# Mutating a minibinder against a bacterial DUF721 domain-containing protein

Target sequence: MKPQRLDALLEAFLNDPRIKRGILRAKVFNAYIEITKDTFGDGTEPTGFKNGVLYVEVESSPMLNDISFFEETIVEEINKKLGERAVKRIKFKVKEDK

Starting minibinder: SEEEEEKELKELLEKIAEKMEEIIDMMAAGKDPNEVLKEKAEELISLVEEVMEKFGGYYDVEALEKLLEFLIEMFASL

All structures and effects described here came from computational prediction, and none was confirmed by experiment.

## Leu9→Gln and Ala17→Tyr

The first mutant changed Leu9 to Gln and Ala17 to Tyr in the binder's first helix. The starting design, the initial incumbent, had no reliable placement on the target, so neither residue had known partners. The mutant underperformed in silico. Its placement was also uncertain, and the two effects could not be separated.

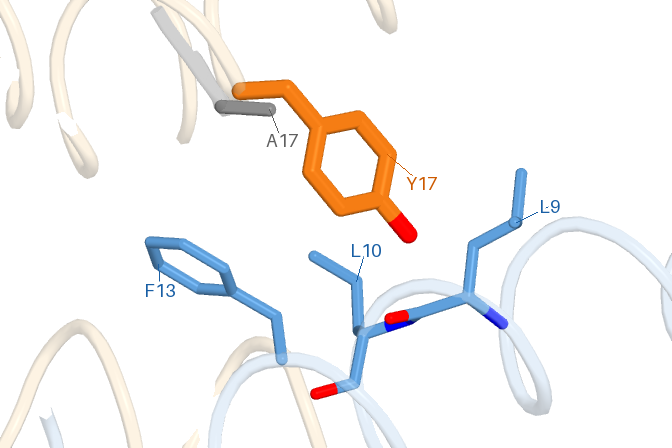
Ala17→Tyr near target Leu9, Leu10 and Phe13, with the old binder overlaid on the new pose, the old side chain gray, the new one orange and target residues blue. In every panel, a dashed line is a polar contact in that particular model; a bond that most other predictions lack is treated as absent in the text.

## Leu13→Ala and Asp25→Asn

In the same helix, Leu13→Ala shortened a hydrophobic side chain and Asp25→Asn removed a negative charge. The calculation disfavored the pair. With the binding mode still unresolved, neither mutation could be singled out.

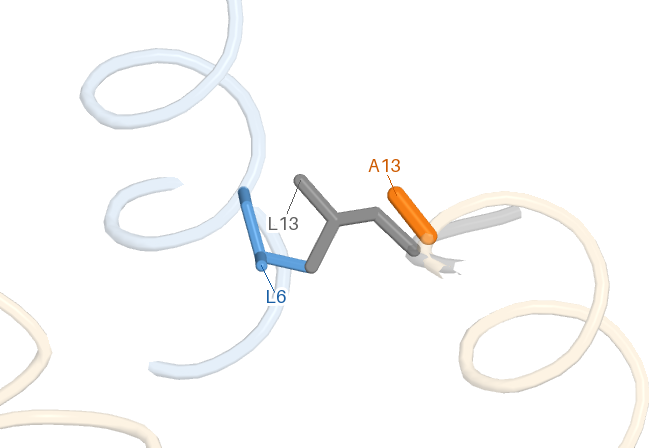
Leu13→Ala near target Leu6, with the old binder overlaid on the new pose.

## Ile24→Pro

Binder Ile24, late in the first helix and without established contacts, became proline. Predicted affinity was lower. No dependable complex emerged, but proline lacks a backbone amide hydrogen and may have disturbed the helix.

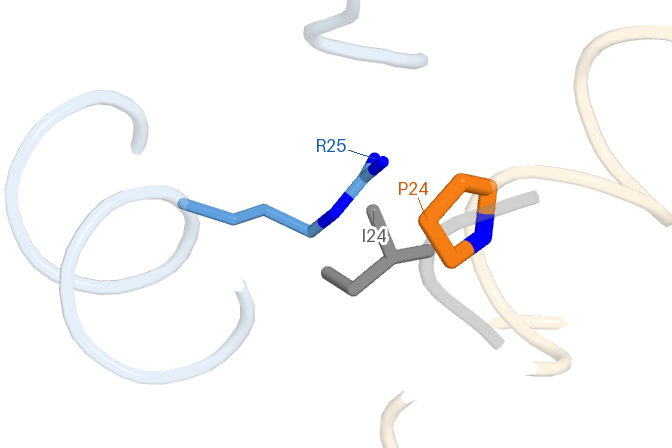
Ile24→Pro near target Arg25, with the old binder overlaid on the new pose.

## Ile16→Tyr

Midway along that helix, Ile16 gave way to the larger, aromatic tyrosine. This mutant was predicted to bind more weakly than the incumbent. Neither could be placed well enough to show why.

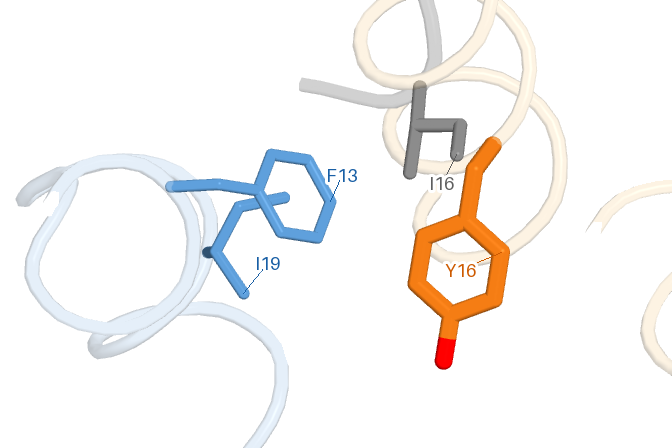
Ile16→Tyr with target Phe13 and Ile19.

## Glu21→Lys

Glu21→Lys reversed a charge on the binder's first helix, at a position with no known partners. It was disfavored by the calculation. The placement stayed uncertain, although repulsion by the target's many basic residues was one possible cause.

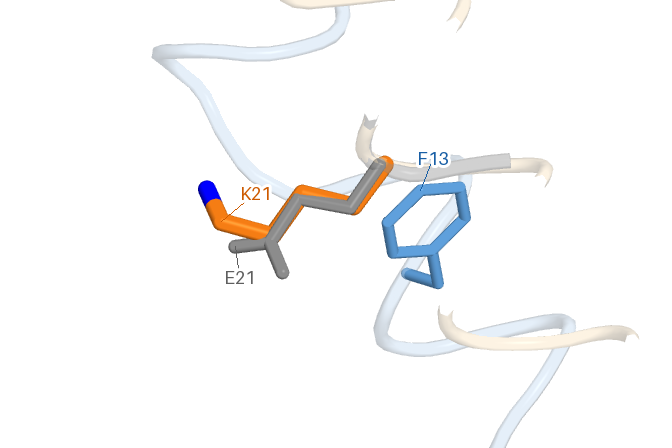
Glu21→Lys near target Phe13, with the old binder overlaid on the new pose.

## Met20→Ile

The binder's neighboring Met20 was exchanged for the stiffer, β-branched isoleucine. The mutant underperformed in silico, and no trustworthy contacts were available to explain it.

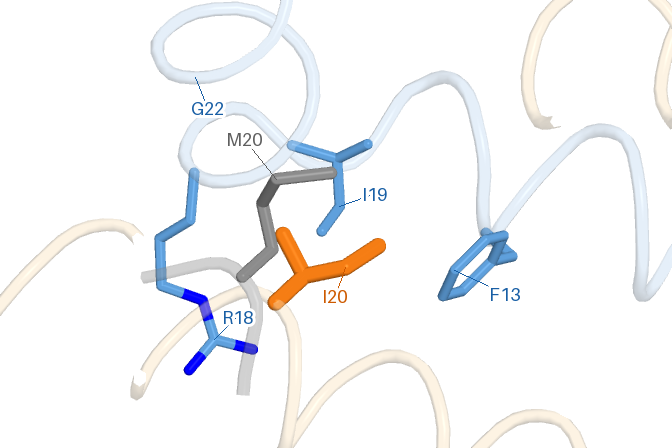
Met20→Ile with target Phe13, Arg18, Ile19 and Gly22.

## Leu9→Ile

Binder Leu9 was mutated alone to its isomer, isoleucine. Predicted affinity fell, again without a defined binding mode. Like glutamine, isoleucine may have been a poorer match for this position than leucine.

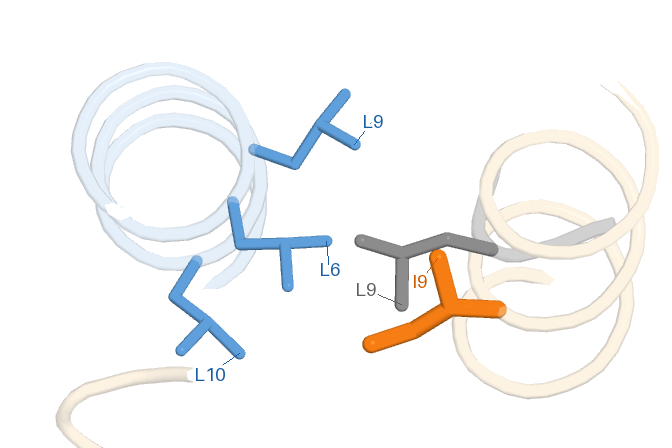
Leu9→Ile with target Leu6, Leu9 and Leu10.

## Glu6→Gln

Near the binder's N-terminus, Glu6→Gln removed a charge while preserving size. The calculation favored the incumbent. The complex remained too uncertain to reveal a lost interaction.

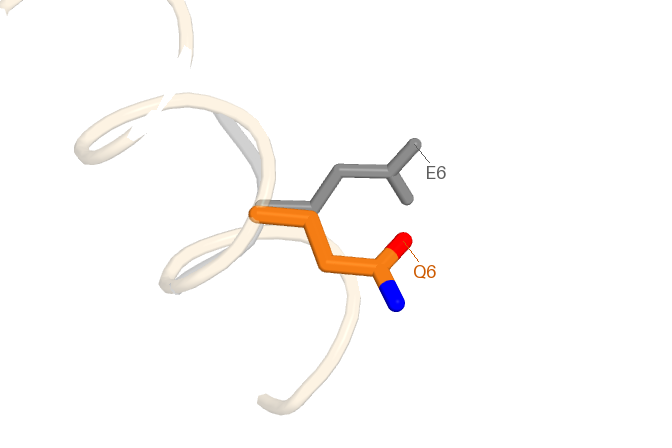
Glu6→Gln, with the old binder overlaid on the new pose and no target residue close enough to draw.

## Ile24→Leu

Binder Ile24, still without assigned partners, was replaced by leucine. This mutant outperformed the starting design in silico and became the incumbent.

The binder now had a credible position on the target. Leu24 lay against target Arg21 and Gly22 and made a backbone hydrogen bond to Arg21. Leucine suits helices better than isoleucine or proline, and its shape may also have fitted the space left by the target's glycine.

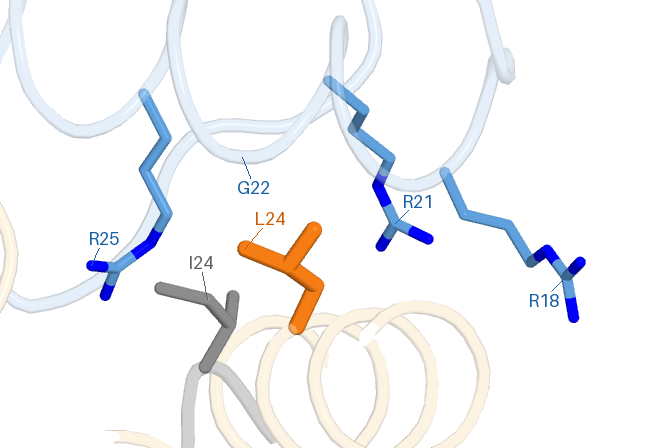
Ile24→Leu with target Arg18, Arg21, Gly22 and Arg25.

## Glu6→Ser

With Leu24 carried forward, binder Glu6 was changed to serine. The glutamate had rested against target Arg5, Leu6 and Leu9, forming a salt bridge with Arg5. Predicted affinity was far lower, and the defined binding mode was lost. Since glutamine had also fared poorly, the negative charge probably helped anchor this end of the helix.

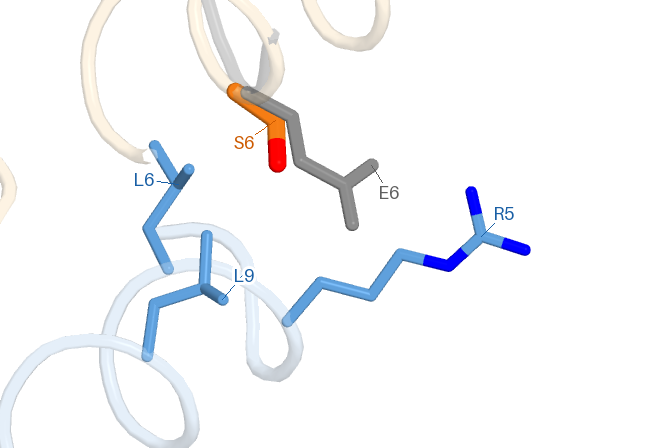
Glu6→Ser near target Arg5, Leu6 and Leu9, with the mutant overlaid on the earlier design's pose.

## Leu13→Arg

Binder Leu13, which nestled against target Leu9 and Phe13, became arginine. The mutant was predicted to bind much more weakly and could no longer be placed reliably. A long, charged side chain was probably ill suited to this nonpolar patch.

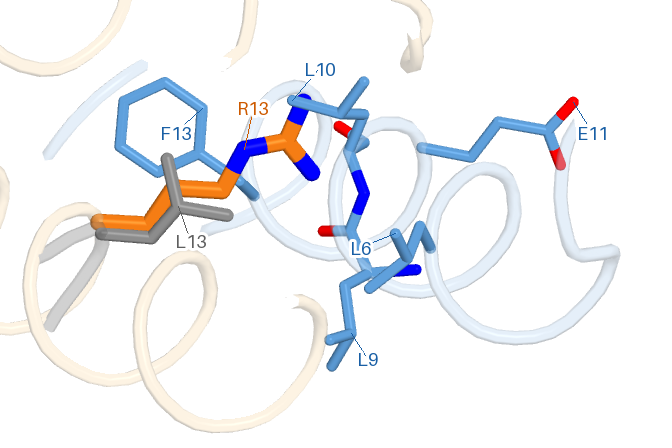
Leu13→Arg near target Leu6, Leu9, Leu10, Glu11 and Phe13, with the mutant overlaid on the earlier design's pose.

## Leu13→Tyr

The same binder leucine, with its contacts to target Leu9 and Phe13, was next changed to tyrosine. The calculation strongly disfavored it, and the placement again became uncertain. Together with the arginine mutant and the alanine-containing pair, this suggested a site suited to a medium-sized aliphatic side chain.

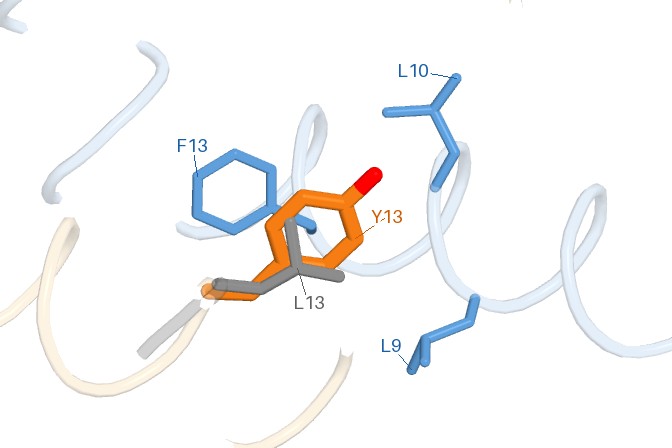
Leu13→Tyr with target Leu9, Leu10 and Phe13.

## Glu21→Asp and Ala28→Asp

Two aspartates were introduced into the binder's first helix. Glu21 had lain against target Arg18, while Ala28 had only grazed target Arg21 and Lys50. Predicted affinity was far higher, and the double mutant became the incumbent.

Asp21 kept the Arg18 contact and added a salt bridge to target Arg21. Asp28 formed salt bridges with target Arg21 and Arg25. Better charge pairing with this arginine cluster was the likely reason, though neither mutation was tested alone.

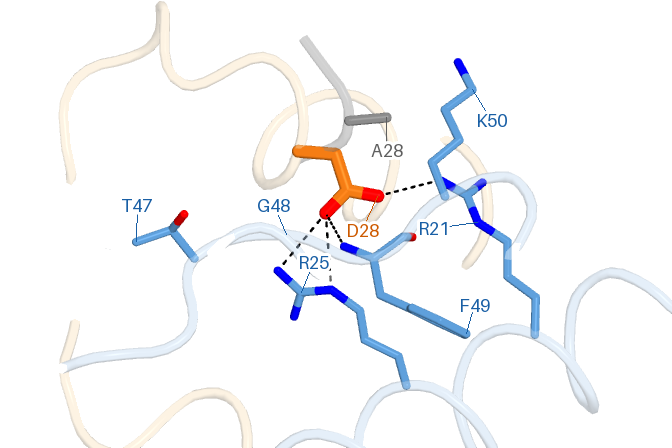
Ala28→Asp with target Arg21, Arg25, Thr47, Gly48, Phe49 and Lys50.

## Met27→Ile

On the incumbent carrying Asp21, Leu24 and Asp28, Met27 became isoleucine. This first-helix methionine had leaned on target Arg25. The mutant underperformed in silico. Ile27 scarcely reached the arginine, suggesting that methionine's length and flexibility had been useful.

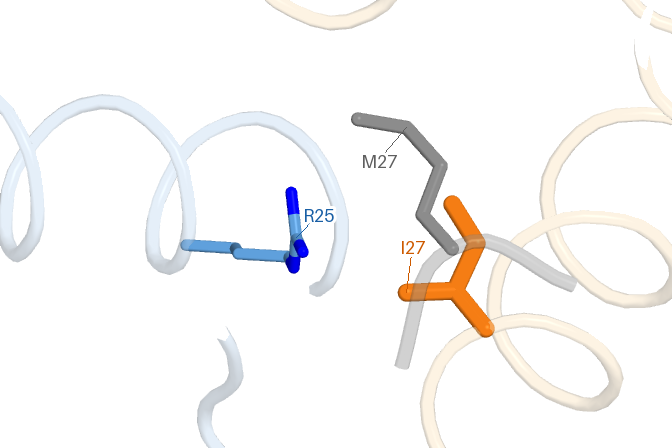
Met27→Ile with target Arg25.

## Asp25→Glu

Binder Asp25, salt-bridged to target Arg21, was lengthened to glutamate. Weaker binding was predicted. Glu25 kept the salt bridge, so the contacts did not explain the difference. The longer side chain may have paid a greater entropic cost to hold it.

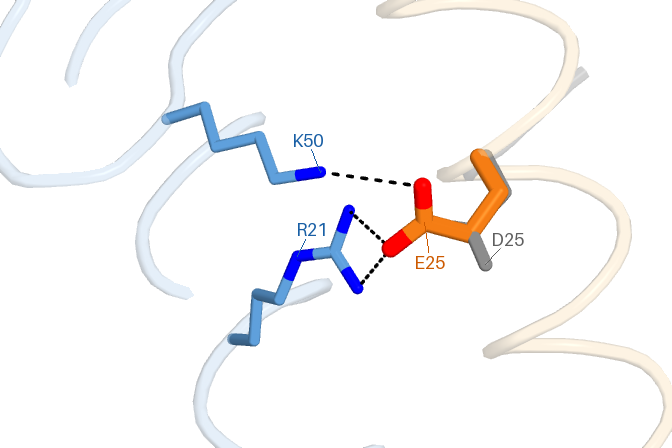
Asp25→Glu with target Arg21 and Lys50.

## Met74→Ala

In the binder's third helix, Met74, which covered target Gly22, was cut back to alanine. The calculation disfavored this mutation.

Ala74 made no lasting target contact. Elsewhere, binder Glu5 gained a hydrogen bond to the backbone of target Met1, and binder Glu6 and Leu9 also met that residue, while binder Leu9 left target Leu6. These gains apparently did not offset the losses. Glycine offers no side chain, so the binder probably had to supply the bulk.

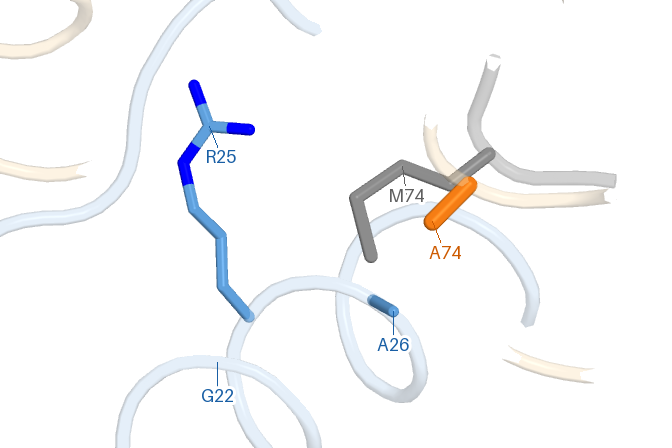
Met74→Ala with target Gly22, Arg25 and Ala26.

## Asp60→Ile and Leu67→Met

Binder Asp60, in a loop that only brushed target Leu10, became isoleucine. Leu67, which pressed against target Phe13 and Ile23 from the third helix, became methionine. Predicted affinity was lower than the incumbent's.

Ile60 had no persistent partner, and Met67 retained only Phe13. Binder Glu5 and Leu9 picked up contacts with target Met1, but binder Leu9 lost target Leu6, and binder Leu13 lost target Leu9. Binder Lys10 also approached the like-charged target Arg5. Looser hydrophobic packing was a plausible cause, though it could not be assigned to either mutation.

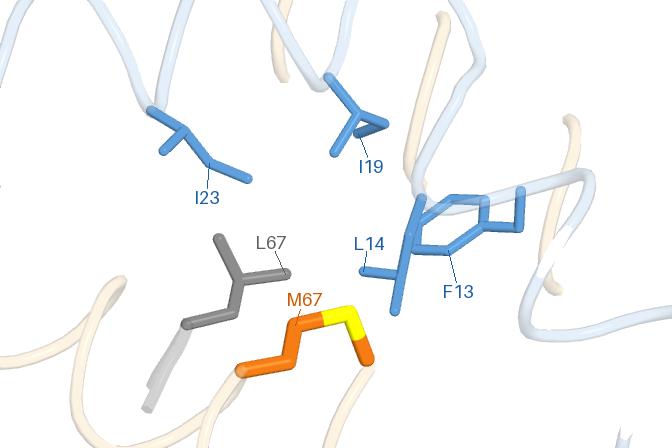
Leu67→Met with target Phe13, Leu14, Ile19 and Ile23.

## Phe70→Ile

Binder Phe70, in the third helix, spanned target Ile23, Ala26 and Lys27 and was replaced by isoleucine. The mutant was favored by the calculation and became the incumbent.

Ile70 touched only Ile23. Binder Met20 also lost its contact with target Gly22, and binder Glu73 its hydrogen bond to target Asn30. These losses did not explain the gain, although a smaller side chain may have let the helices seat more comfortably.

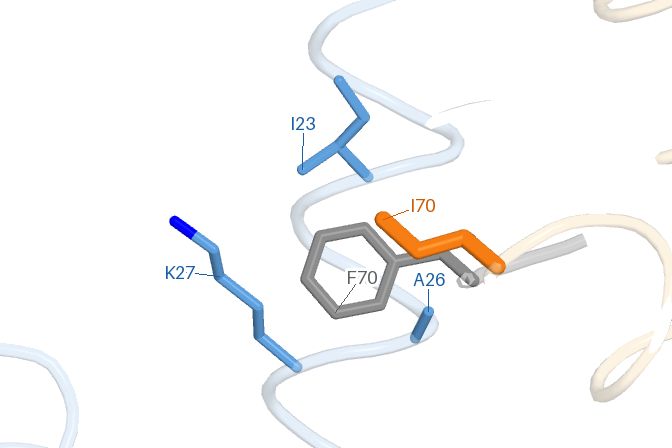
Phe70→Ile with target Ile23, Ala26 and Lys27.

## What the predictions favored for this target

The best design carried Glu21→Asp, Ile24→Leu, Ala28→Asp and Phe70→Ile. It far outperformed the starting design in silico, and its interface was predicted with confidence.

Final minibinder: SEEEEEKELKELLEKIAEKMDEILDMMDAGKDPNEVLKEKAEELISLVEEVMEKFGGYYDVEALEKLLEILIEMFASL

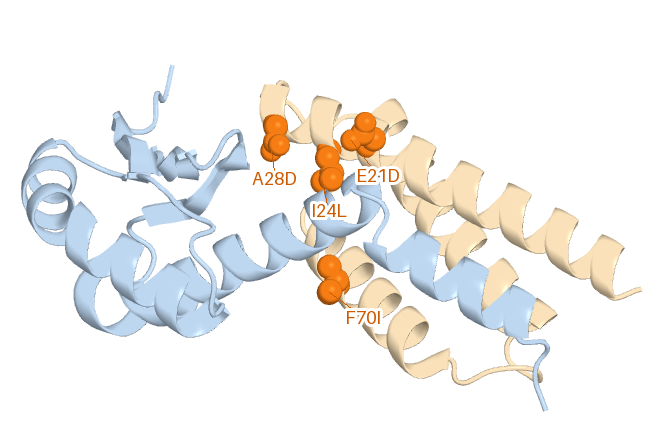
The final complex, with the target pale blue, the binder pale orange and side chains that differ from the start shown as orange spheres.

The predictions favored a hydrophobic center built from the binder's first and third helices. Binder Leu9 met target Leu6 and Leu9, while binder Leu13 covered target Leu9, Leu10 and Phe13. Binder Ile16 and Leu67 also met Phe13, Ala17 and Met20 met target Ile19, and Leu67 and Ile70 met target Ile23. Binder Tyr59, Ala63 and Leu64 extended this surface over target Leu10 and Leu14, but were never varied. Shape mattered as well as hydrophobicity: leucine was preferred at binder position 24, beside target Arg21, isoleucine at 70, and methionine at 27 and at 74, the latter over target Gly22.

Around that center, the predictions favored acidic side chains facing the target's arginines. Binder Glu6 paired with Arg5, the untested Glu14 with Arg18, and Asp21, Asp25 and Asp28 with Arg21, with Asp28 also reaching Arg25.

The changes to avoid, by these calculations, were neutralizing binder position 6, putting lysine at 21, lengthening Asp25, placing charged or bulky polar residues at 13, introducing proline at 24 and trimming Met74 to alanine. Isoleucine at 9 or 20 and tyrosine at 16 were also disfavored, though only before a reliable binding mode had appeared.